# Reading an antibody interface on a Vibrio Dabb family protein

How can antibody loops grip a largely helical surface where positive and negative charges sit among small hydrophobic patches? That is the problem posed by this site on a Dabb family protein from an unclassified Vibrio. Polar groups that give up water need new partners, while nonpolar ones need a close fit.

Target sequence, possibly a single domain: MIRHLMLVEMKPEATTNEIEIAKQAFIDIPTKIAGIEAVEWGTNNSPEGKNKAYDLAIVMTFTDDSARNIYLTHREHDALKVHFKKIIQDIVVLDYTVY

Starting antibody Fv: VH: QVQLVQSGAEVKKPGSSVKVSCKASGGTFITLPVGWVRQAPGQGLEWVGSVYPINGQTNYARKFQGRVTITADKSSNIAYMELTSLRFEDTAVYYCARNAYDDNYPNYLLDDNLMRVWGQGTTVTVSS VL: QSALTQPPSASGSPGQSVTISCTGTYNDDDGDNDVSWYQQHAGKVPKLMIFEDSKRLSGVPDRFSGSKSGNTASLTVSGLQAEDEADYYCSSYNYRDRIHVFGGGTKLTVL

Folding the sequences together gives this model.
């Protein structure tokens, strides 16, 4: 399985409505693209204060590399990005294999 | 640093074909699309098409549909654009271009189709 | 297959402001066409200056600003300098169609 980890700094001007639309687009994407096993969305609750500017985590789990690669170039991923880019100030992405 | 180096100038006859190469170095090639843009003498920029090297998916401008084939070899980091049934009006400089990371704007990478880094251009001349 | 319309030329004196328009950035139902601006000096490759309507790349002077309202995008060059003399192209990218379109270009002359 492949995990696609996104640490997000949200734009200060992002509205609650824009954030909710982006969140719903991520939650819905497994119904539109095959090979997405899970989507998780959560705000930072670590008490350590080591999150720097990143207060949102999004984690996607794919069946394999092929499923992840199909997602990255899929039309529905492009449609999702229209909503996502409205709320992003900065992003760090890390992908890894889960055995 | 991302660099794009293109093949040399070509002189072709009408009705023939040309294949231009674009070698990428410095940075990740397979996850970003490679775009192709042409510019006829004294004219503006015209988008031809693009390829995603990771899966070979292409998008072509309607004007070139049926005459252009854009491919990528991710093992060699080379993209190709082949244009067939050449006409005099296909005389142009052909550029490859792609996005690159920017230290001040990491979030703009969500738009993979930006053309920040350009090859030097390949002049294709169609003459009899 | 949308066309982007730019004025063929623009001019200004050093220190003045010039605005170049780009019309035909029509939104579909989602309004998802991002506008970029490219500068091209004579004999040089194009240089991306502005992306996502108004964002400047690193090294682009802040006297270059972009905006979009409705189906029209604008590039404003304030404090005009001799080196700003170049051709300027708008472009749009439609995520749904996966198609780039360039404007016809505007030749900016510094008087």
């Amino acid at each position: 399985m492949i995990r696609h980890l996104m640490l997000v700094e949200m734009k200060p001007e992002a509205t609650t409505n824009e954030i909710e639309i982006a969140k719903q687009a991520f939650i819905d994407i497994p119904t539109k693209i095959a090979g997405i096993e899970a989507v998780e969305w959560g705000t930072n609750n670590s008490p350590e204060g080591k999150n720097k500017a990143y207060d949102l985590a999004i984690v996607m789990t794919f069946t394999d590399d092929s499923a992840r690669n199909i997602y990255l170039t899929h039309r529905e991923h492009d449609a999702l990005k229209v909503h996502f880019k409205k709320i992003i100030q900065d992003i760090v992405v890390l992908d890894y294999t889960v055995y | 640093q991302v660099q794009l180096v293109q093949s040399g100038a070509e002189v072709k006859k009408p009705g023939s074909s040309v294949k231009v190469s674009c070698k990428a170095s410095g940075g990740t090639f397979i996850t970003l699309p490679v775009g192709w843009v042409r510019q006829a003498p004294g004219q503006g920029l015209e988008w031809v098409g693009s390829v995603y090297p990771i899966n070979g998916q292409t998008n072509y401008a309607r004007k070139f549909q049926g005459r252009v084939t854009i491919t990528a070899d991710k093992s060699s980091n080379i993209a190709y654009m082949e244009l067939t049934s050449l006409r005099f009006e296909d005389t142009a400089v052909y550029y490859c271009a792609r996005n690159a990371y920017d230290d001040n704007y990491p979030n703009y990478l969500l738009d993979d189709n930006l053309m920040r880094v350009w090859g030097q251009g390949t002049t294709v001349t169609v003459s009899s | 297959q949308s066309a982007l319309t730019q004025p063929p030329s623009a001019s200004g004196s050093p220190g003045q402001s010039v605005t170049i328009s780009c019309t035909g950035t029509y939104n579909d139902d989602d309004g998802d066409n991002d506008v970029s601006w490219y500068q091209q000096h004579a004999g040089k490759v194009p240089k991306l200056m502005i992306f996502e309507d108004s964002k400047r790349l690193s090294g682009v002077p802040d006297r270059f600003s972009g905006s979009k309202s409705g189906n029209t995008a604008s590039l404003t060059v304030s404090g005009l300098q001799a080196e700003d003399e170049a051709d300027y192209y708008c472009s749009s990218y439609n995520y749904r169609d996966r198609i780039h379109v360039f404007g016809g270009g505007t030749k900016l002359t510094v008087l």

Every structure and binding verdict here comes from computation, not experiment. Residues labelled VH or VL belong to the antibody and are numbered sequentially along each chain. Each design modifies the parent sequence, meaning the best one so far.

## The helical face and its margins

Problem 1. How does VL Asp32Gln alter predicted recognition of the target?

Solution. Recognition is essentially unchanged, and the parent sequence stays. In CDR-L1, VL Asp32 rests against target Val82, whereas glutamine finds no lasting partner. A carboxylate is a poor match for a nonpolar side chain, so this contact is probably worth little.

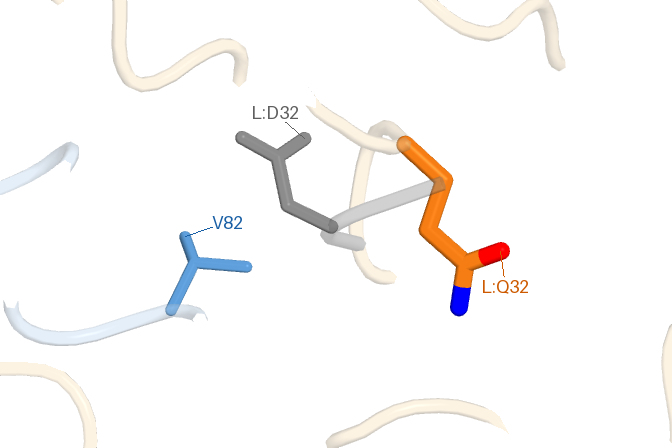
VL Asp32Gln beside target Val82, with the old side chain gray, the new one orange and target residues blue. These views use one predicted model apiece and draw its polar contacts as dashes; the description keeps to bonds found in a majority of the models.

Problem 2. Is predicted binding gained or reduced with VH Gln57Lys and VL Asp32Tyr?

Solution. Gained, and this becomes the parent sequence. In CDR-H2, VH Gln57 only grazes target Thr73, but lysine lays its long chain against it. VL Tyr32 gives up the contact with target Val82. Elsewhere, VH Asn107 gains hydrogen bonds to target Asp90 and the Ile91 backbone, while VL Arg98 loses one to the target His74 backbone. The lysine is a plausible contributor, though neither substitution is tested alone.

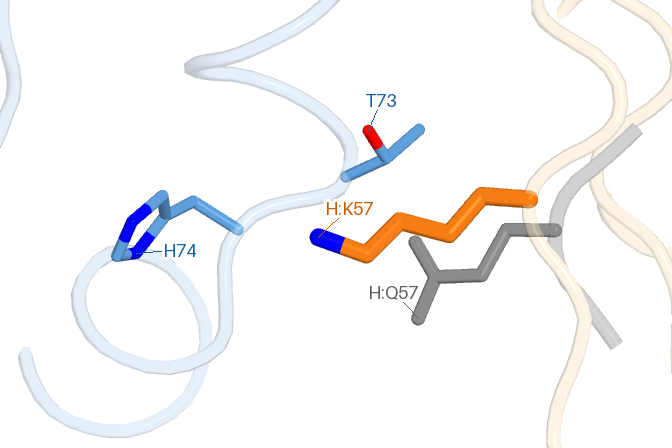
VH Gln57Lys with target Thr73 and His74.

Problem 3. State whether VH Asp112Ser is favourable or unfavourable for predicted binding.

Solution. Unfavourable. The salt bridge from this CDR-H3 aspartate to target Lys81 becomes a hydrogen bond, and VH Asn107 loses touch with target Ile91. A neutral hydroxyl seems an incomplete replacement for a negative charge opposite the lysine.

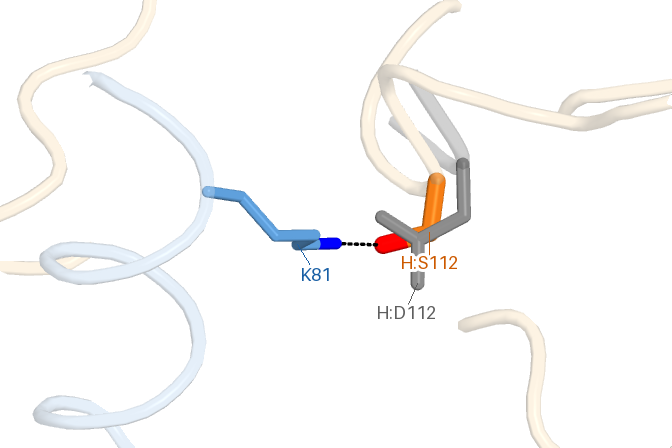
VH Asp112Ser with target Lys81.

Problem 4. Would dropping VH Phe29Tyr from the panel mean missing a better binder?

Solution. No, it is predicted to bind about the same and is not kept. Neither ring makes lasting contact from this CDR-H1 position, so the added hydroxyl has no evident target partner. VH Asn107 loses its hydrogen bond to the target Ile91 backbone at no apparent cost.

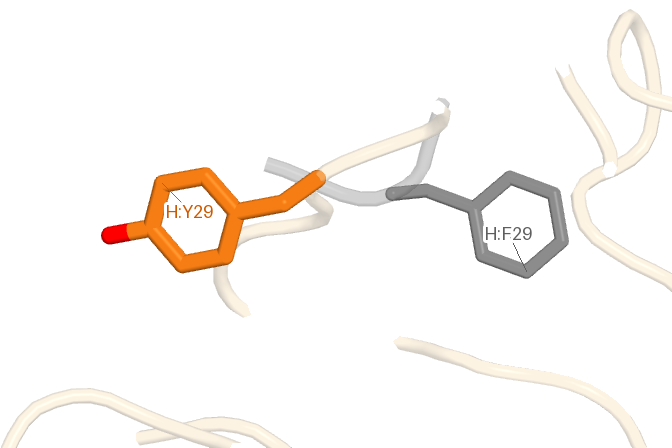
VH Phe29Tyr, with no target residue near enough to draw.

## Contacts from the helices to the strand

Problem 5. Do VH Tyr52Gln and VH Asn107Asp reduce the predicted hold on the target?

Solution. Yes, severely, and no reliable complex emerges. In the parent sequence, VH Tyr52 covers target Thr73, and VH Asn107 hydrogen bonds to target Asp90 and the Ile91 backbone. Glutamine removes a broad packing surface, while aspartate would face another acid. Either could explain the loss.

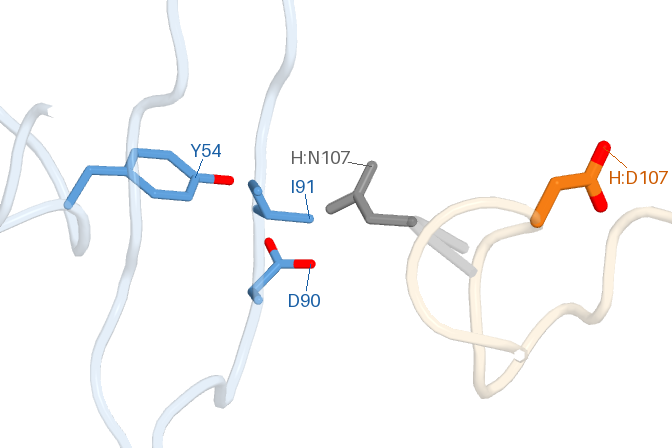
VH Asn107Asp, laid onto the earlier design's pose, with target Tyr54, Asp90 and Ile91.

Problem 6. Classify predicted binding with VH Tyr52Leu, VH Leu109Tyr and VL Arg96Trp as increased, decreased or unchanged.

Solution. Greatly decreased, with no trustworthy placement on the target. The design removes the ring against target Thr73, enlarges a leucine that skims target Lys85, Ile88 and Gln89, and replaces an arginine whose backbone bonds to target Arg75. Both designs lacking VH Tyr52 fare badly, hinting that its ring matters, but both carry other changes.

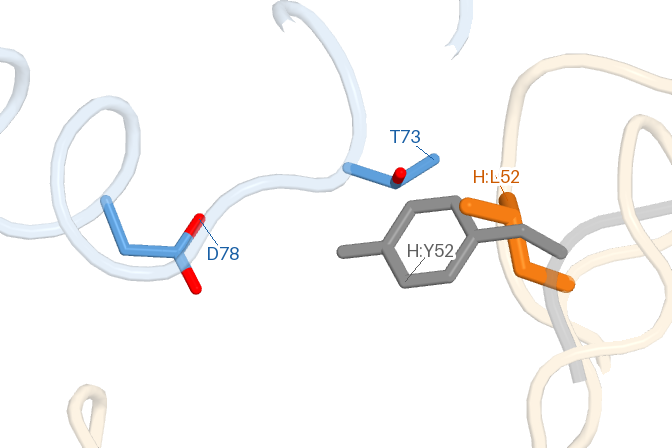
VH Tyr52Leu with target Thr73 and Asp78.

Problem 7. How does VL Asp34Asn alter predicted recognition?

Solution. Recognition worsens. The aspartate in CDR-L1 forms a salt bridge with target Lys85, while the similarly sized but neutral asparagine makes no lasting contact. VL Glu52 takes up the lysine, and VH Asn107 lets go of target Asp90 and Ile91. Charge at the original position appears to matter even with another acid nearby.

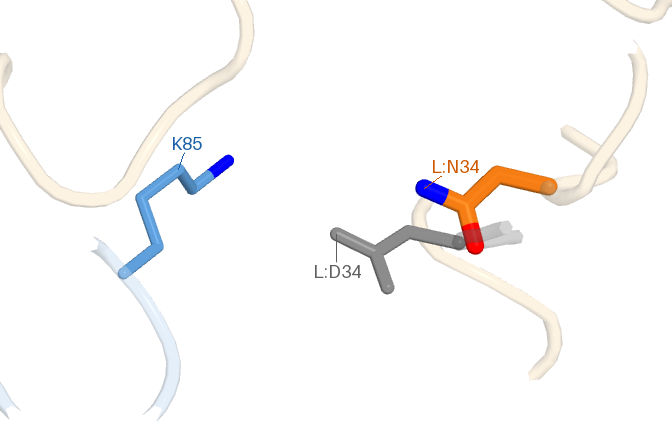
VL Asp34Asn with target Lys85.

Problem 8. Is predicted binding gained or reduced with VL Lys55Phe and VL Tyr93Phe?

Solution. Sharply reduced, leaving the docking uncertain. Replacing VL Lys55 in CDR-L2 removes a positive charge near target Lys11, which might seem helpful. However, phenylalanine at VL 93 in CDR-L3 lacks the hydroxyl that bonds to target Asp78. That loss may contribute, but the two effects cannot be separated.

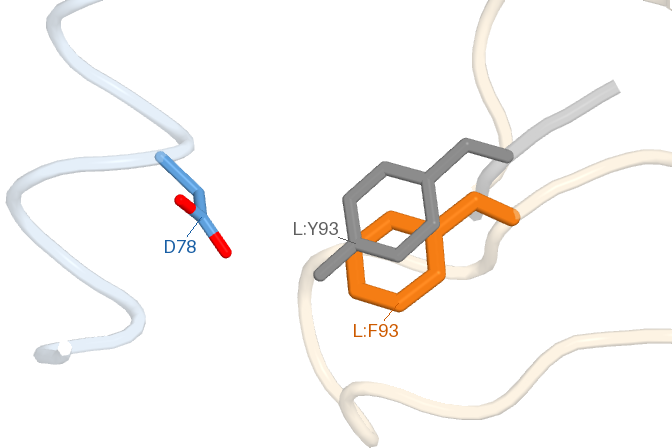
VL Tyr93Phe with target Asp78.

Problem 9. State whether VH Asn55Ser with VL Tyr95Lys is favourable or unfavourable for predicted binding.

Solution. Strongly unfavourable, and no dependable pose is found. In the parent sequence, VH Asn55 hydrogen bonds to target Thr73, and VL Tyr95 lies across target Asp78, Ala79 and Val82. Serine may be too short for the first job, and lysine would bring charge to a partly nonpolar patch.

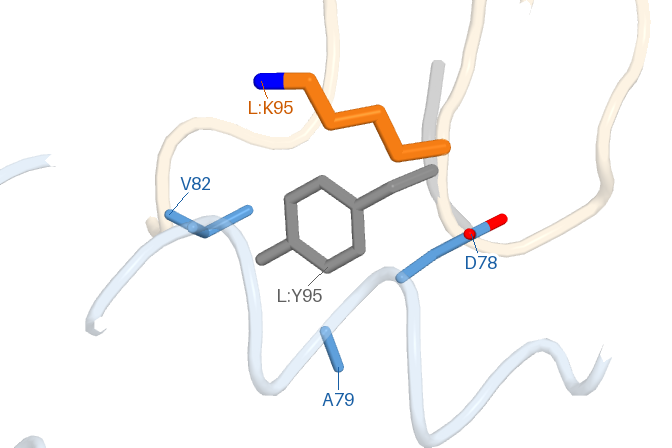
VL Tyr95Lys with target Asp78, Ala79 and Val82.

## CDR-H3 and its neighbours

Problem 10. Would dropping the design with VH Asn107Tyr, VH Tyr108Leu and VL Tyr95Val mean missing a better binder?

Solution. Yes, it is predicted to bind better and becomes the parent sequence. The antibody shifts, and VH 107 trades hydrogen bonds with target Asp90 and Ile91 for packing against target Lys85 and Ile88, whose hydrocarbon portions suit a ring. VH 108 has no lasting contact before or after. VL Val95 still meets target Asp78 and Val82, though not Ala79.

VH Pro106 now touches target Asp90, and VL Tyr32 reaches target Val82. Meanwhile, VH Leu110 leaves target Phe84 and Ile88, and VL Tyr93 loses its hydrogen bond to target Asp78, so that bond looks dispensable in this pose. The credit belongs to the combination.

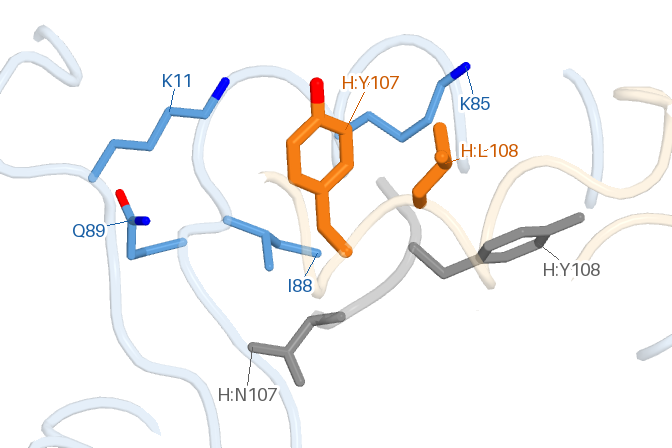
VH Asn107Tyr and Tyr108Leu with target Lys11, Lys85, Ile88 and Gln89, the old binder laid onto the new pose.

Problem 11. Does VH Asp111Pro reduce the predicted hold?

Solution. Yes, drastically, and the complex can no longer be modelled with confidence. VH Asp111 forms a salt bridge with target Lys85. Proline removes the charge and also constrains the backbone, so lost attraction, a distorted loop or both may be responsible.

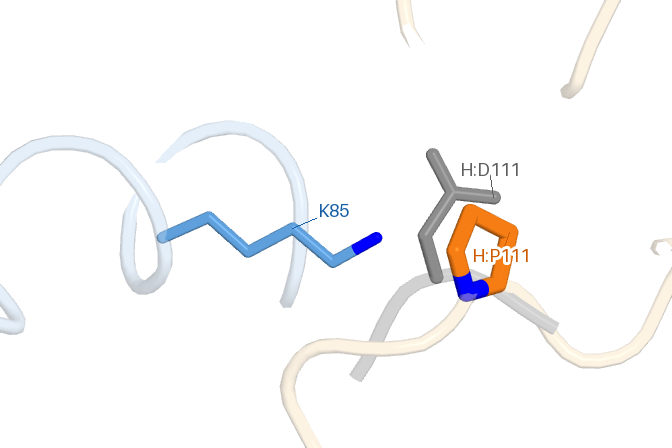
VH Asp111Pro with target Lys85.

Problem 12. Classify predicted binding with VH Tyr107Gln and VL Asp30Trp as increased, decreased or unchanged.

Solution. Greatly decreased. Glutamine still meets target Ile88 but not Lys85. In CDR-L1, the backbone hydrogen bond from VL Asp30 to target Lys86 gives way to tryptophan packing against target Arg75 and Ala79. VH Asn55 and Lys57 stop packing against target Thr73, although VH Ile54 starts to. The new contacts apparently fail to compensate for those displaced.

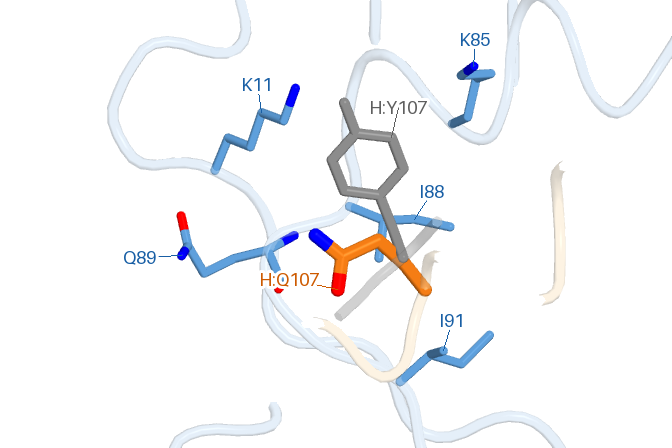
VH Tyr107Gln with target Lys11, Lys85, Ile88, Gln89 and Ile91.

Problem 13. How do VH Tyr107Asn, VL Tyr93Arg and VL Arg96Tyr alter predicted recognition?

Solution. Recognition worsens greatly. VH Asn107 bonds to the target Gln89 backbone instead of covering Lys85 and Ile88, and VH Pro106 leaves target Asp90. VL Arg93 makes a salt bridge with target Asp78, which the tyrosine only brushes. VL 96 swaps a backbone hydrogen bond to target Arg75 for packing against Ala79. Lost packing at VH 107 may contribute, but asparagine serves there in earlier parent sequences, and the contacts do not clearly explain so large a fall.

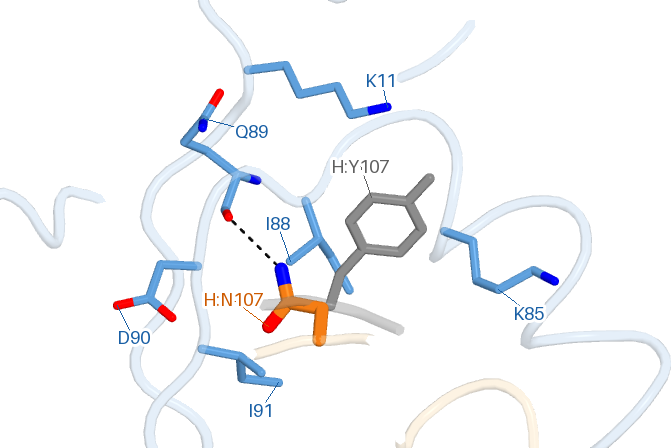
VH Tyr107Asn with target Lys11, Lys85, Ile88, Gln89, Asp90 and Ile91.

Problem 14. Is predicted binding gained or reduced with VH Asp112Ile?

Solution. Heavily reduced. Isoleucine removes a like-charge pairing with target Asp78, but forfeits the salt bridge to target Lys81 and scarcely reaches either residue. VH Leu110 gains packing against that lysine, while VH Lys57 and Tyr107 lose theirs against target Thr73 and Lys85, respectively. Together with the serine result, this suggests that the attraction to Lys81 outweighs the nearby repulsion.

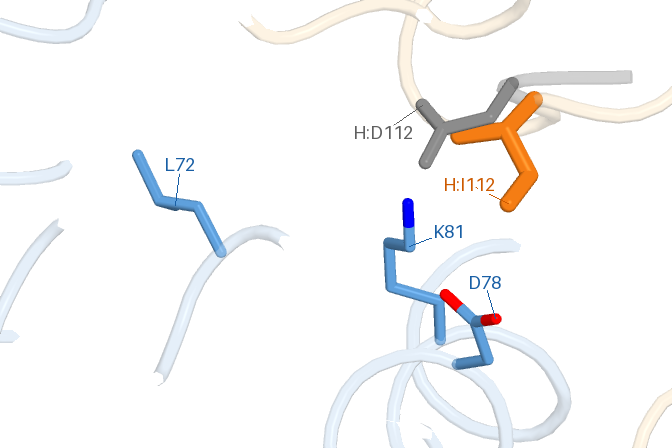
VH Asp112Ile with target Leu72, Asp78 and Lys81.

## Around target Thr73

Problem 15. State whether VL Arg98Gln is favourable or unfavourable for predicted binding.

Solution. Favourable, and it becomes the parent sequence. Like arginine, this CDR-L3 glutamine bonds to the target Thr73 backbone and lies against target Arg75, but it meets target Asp78 with a hydrogen bond instead of a salt bridge. VH Lys57 gains a hydrogen bond to the target Thr73 backbone, VL Tyr93 regains one to target Asp78, and VL Val95 trades target Val82 for Ala79. A neutral amide plausibly preserves the polar contacts without placing a positive charge beside Arg75.

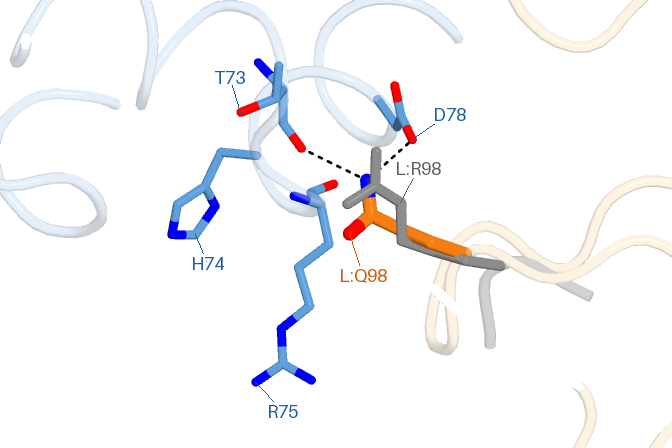
VL Arg98Gln with target Thr73, His74, Arg75 and Asp78.

Problem 16. Would dropping the design with VH Ile54Thr and VL Arg96Glu mean missing a better binder?

Solution. No, predicted binding declines. VH Ile54 sits against target Asn69, whereas the smaller, more polar threonine only skims target Asn69 and Thr73. Glutamate at VL 96 might be expected to attract target Arg75, but it makes only glancing contact, as arginine does. VL Tyr32 gains contact with target His83. Lost CDR-H2 packing is a reasonable, though unisolated, explanation.

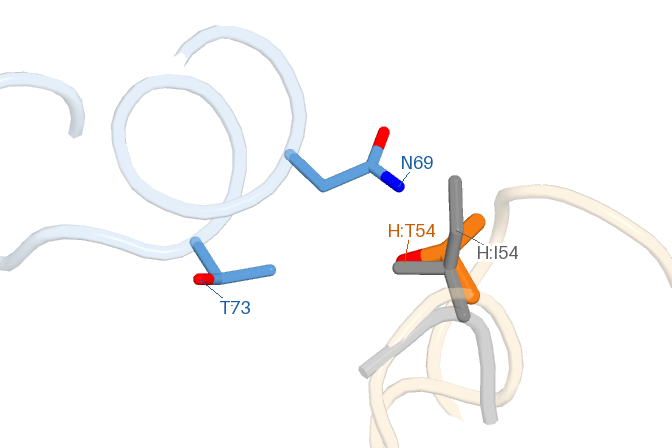
VH Ile54Thr with target Asn69 and Thr73.

Problem 17. Does VH Asn55Lys reduce the predicted hold?

Solution. Yes, greatly. Asparagine hydrogen bonds to both target Thr73 and the Asn69 backbone. Lysine makes neither bond and lies against target Ile70 instead. The position seems to need a compact amide, which also fits the poor result of the design containing serine here.

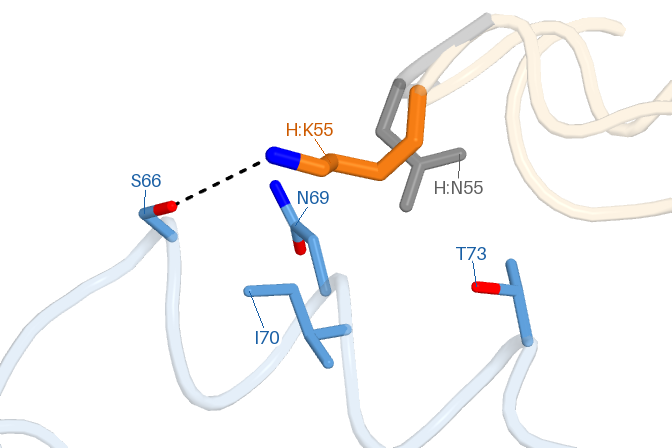
VH Asn55Lys with target Ser66, Asn69, Ile70 and Thr73.

## What this target asks of a binder

Design 15 is the best overall, with a confidently modelled interface and far better predicted binding than the start. It carries VH Gln57Lys, Asn107Tyr and Tyr108Leu, together with VL Asp32Tyr, Tyr95Val and Arg98Gln.

Final sequence: VH: QVQLVQSGAEVKKPGSSVKVSCKASGGTFITLPVGWVRQAPGQGLEWVGSVYPINGKTNYARKFQGRVTITADKSSNIAYMELTSLRFEDTAVYYCARNAYDDNYPYLLLDDNLMRVWGQGTTVTVSS VL: QSALTQPPSASGSPGQSVTISCTGTYNDDDGYNDVSWYQQHAGKVPKLMIFEDSKRLSGVPDRFSGSKSGNTASLTVSGLQAEDEADYYCSSYNVRDQIHVFGGGTKLTVL

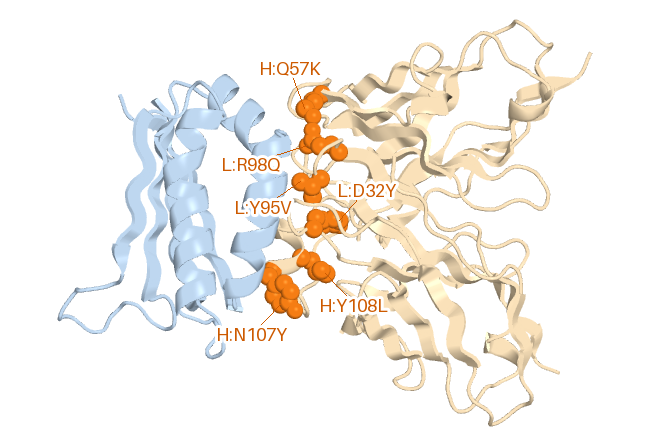
The whole final complex, with the target pale blue, the binder pale orange and side chains that differ from the start as orange spheres.

The predictions favor acidic side chains opposite the target's helical lysines: VH Asp112 for Lys81 and VL Asp34 for Lys85. They also favor keeping VH Asp111, although its salt bridge is not among the final contacts. Around target Asn69 and Thr73, they favor the hydrogen-bonding amide of VH Asn55, supported by packing from VH Tyr52, Ile54 and Lys57. Between target Arg75 and Asp78, neutral VL Gln98 is preferred to arginine, with VL Tyr93 supplying another hydrogen bond.

Nonpolar surfaces complete the modelled fit: VL Val95 on target Ala79, VL Tyr32 on target Val82 and VH Leu110 on target Ile88. VH Tyr107 belongs to a favored combination, but its own contribution is uncertain.

The predictions argue against neutralising those acids, putting proline at VH 111 or replacing VH Asn55 with lysine. More tentatively, they discourage shrinking VH Tyr52 or Ile54, and accepting new bulk or a new salt bridge at the cost of established contacts.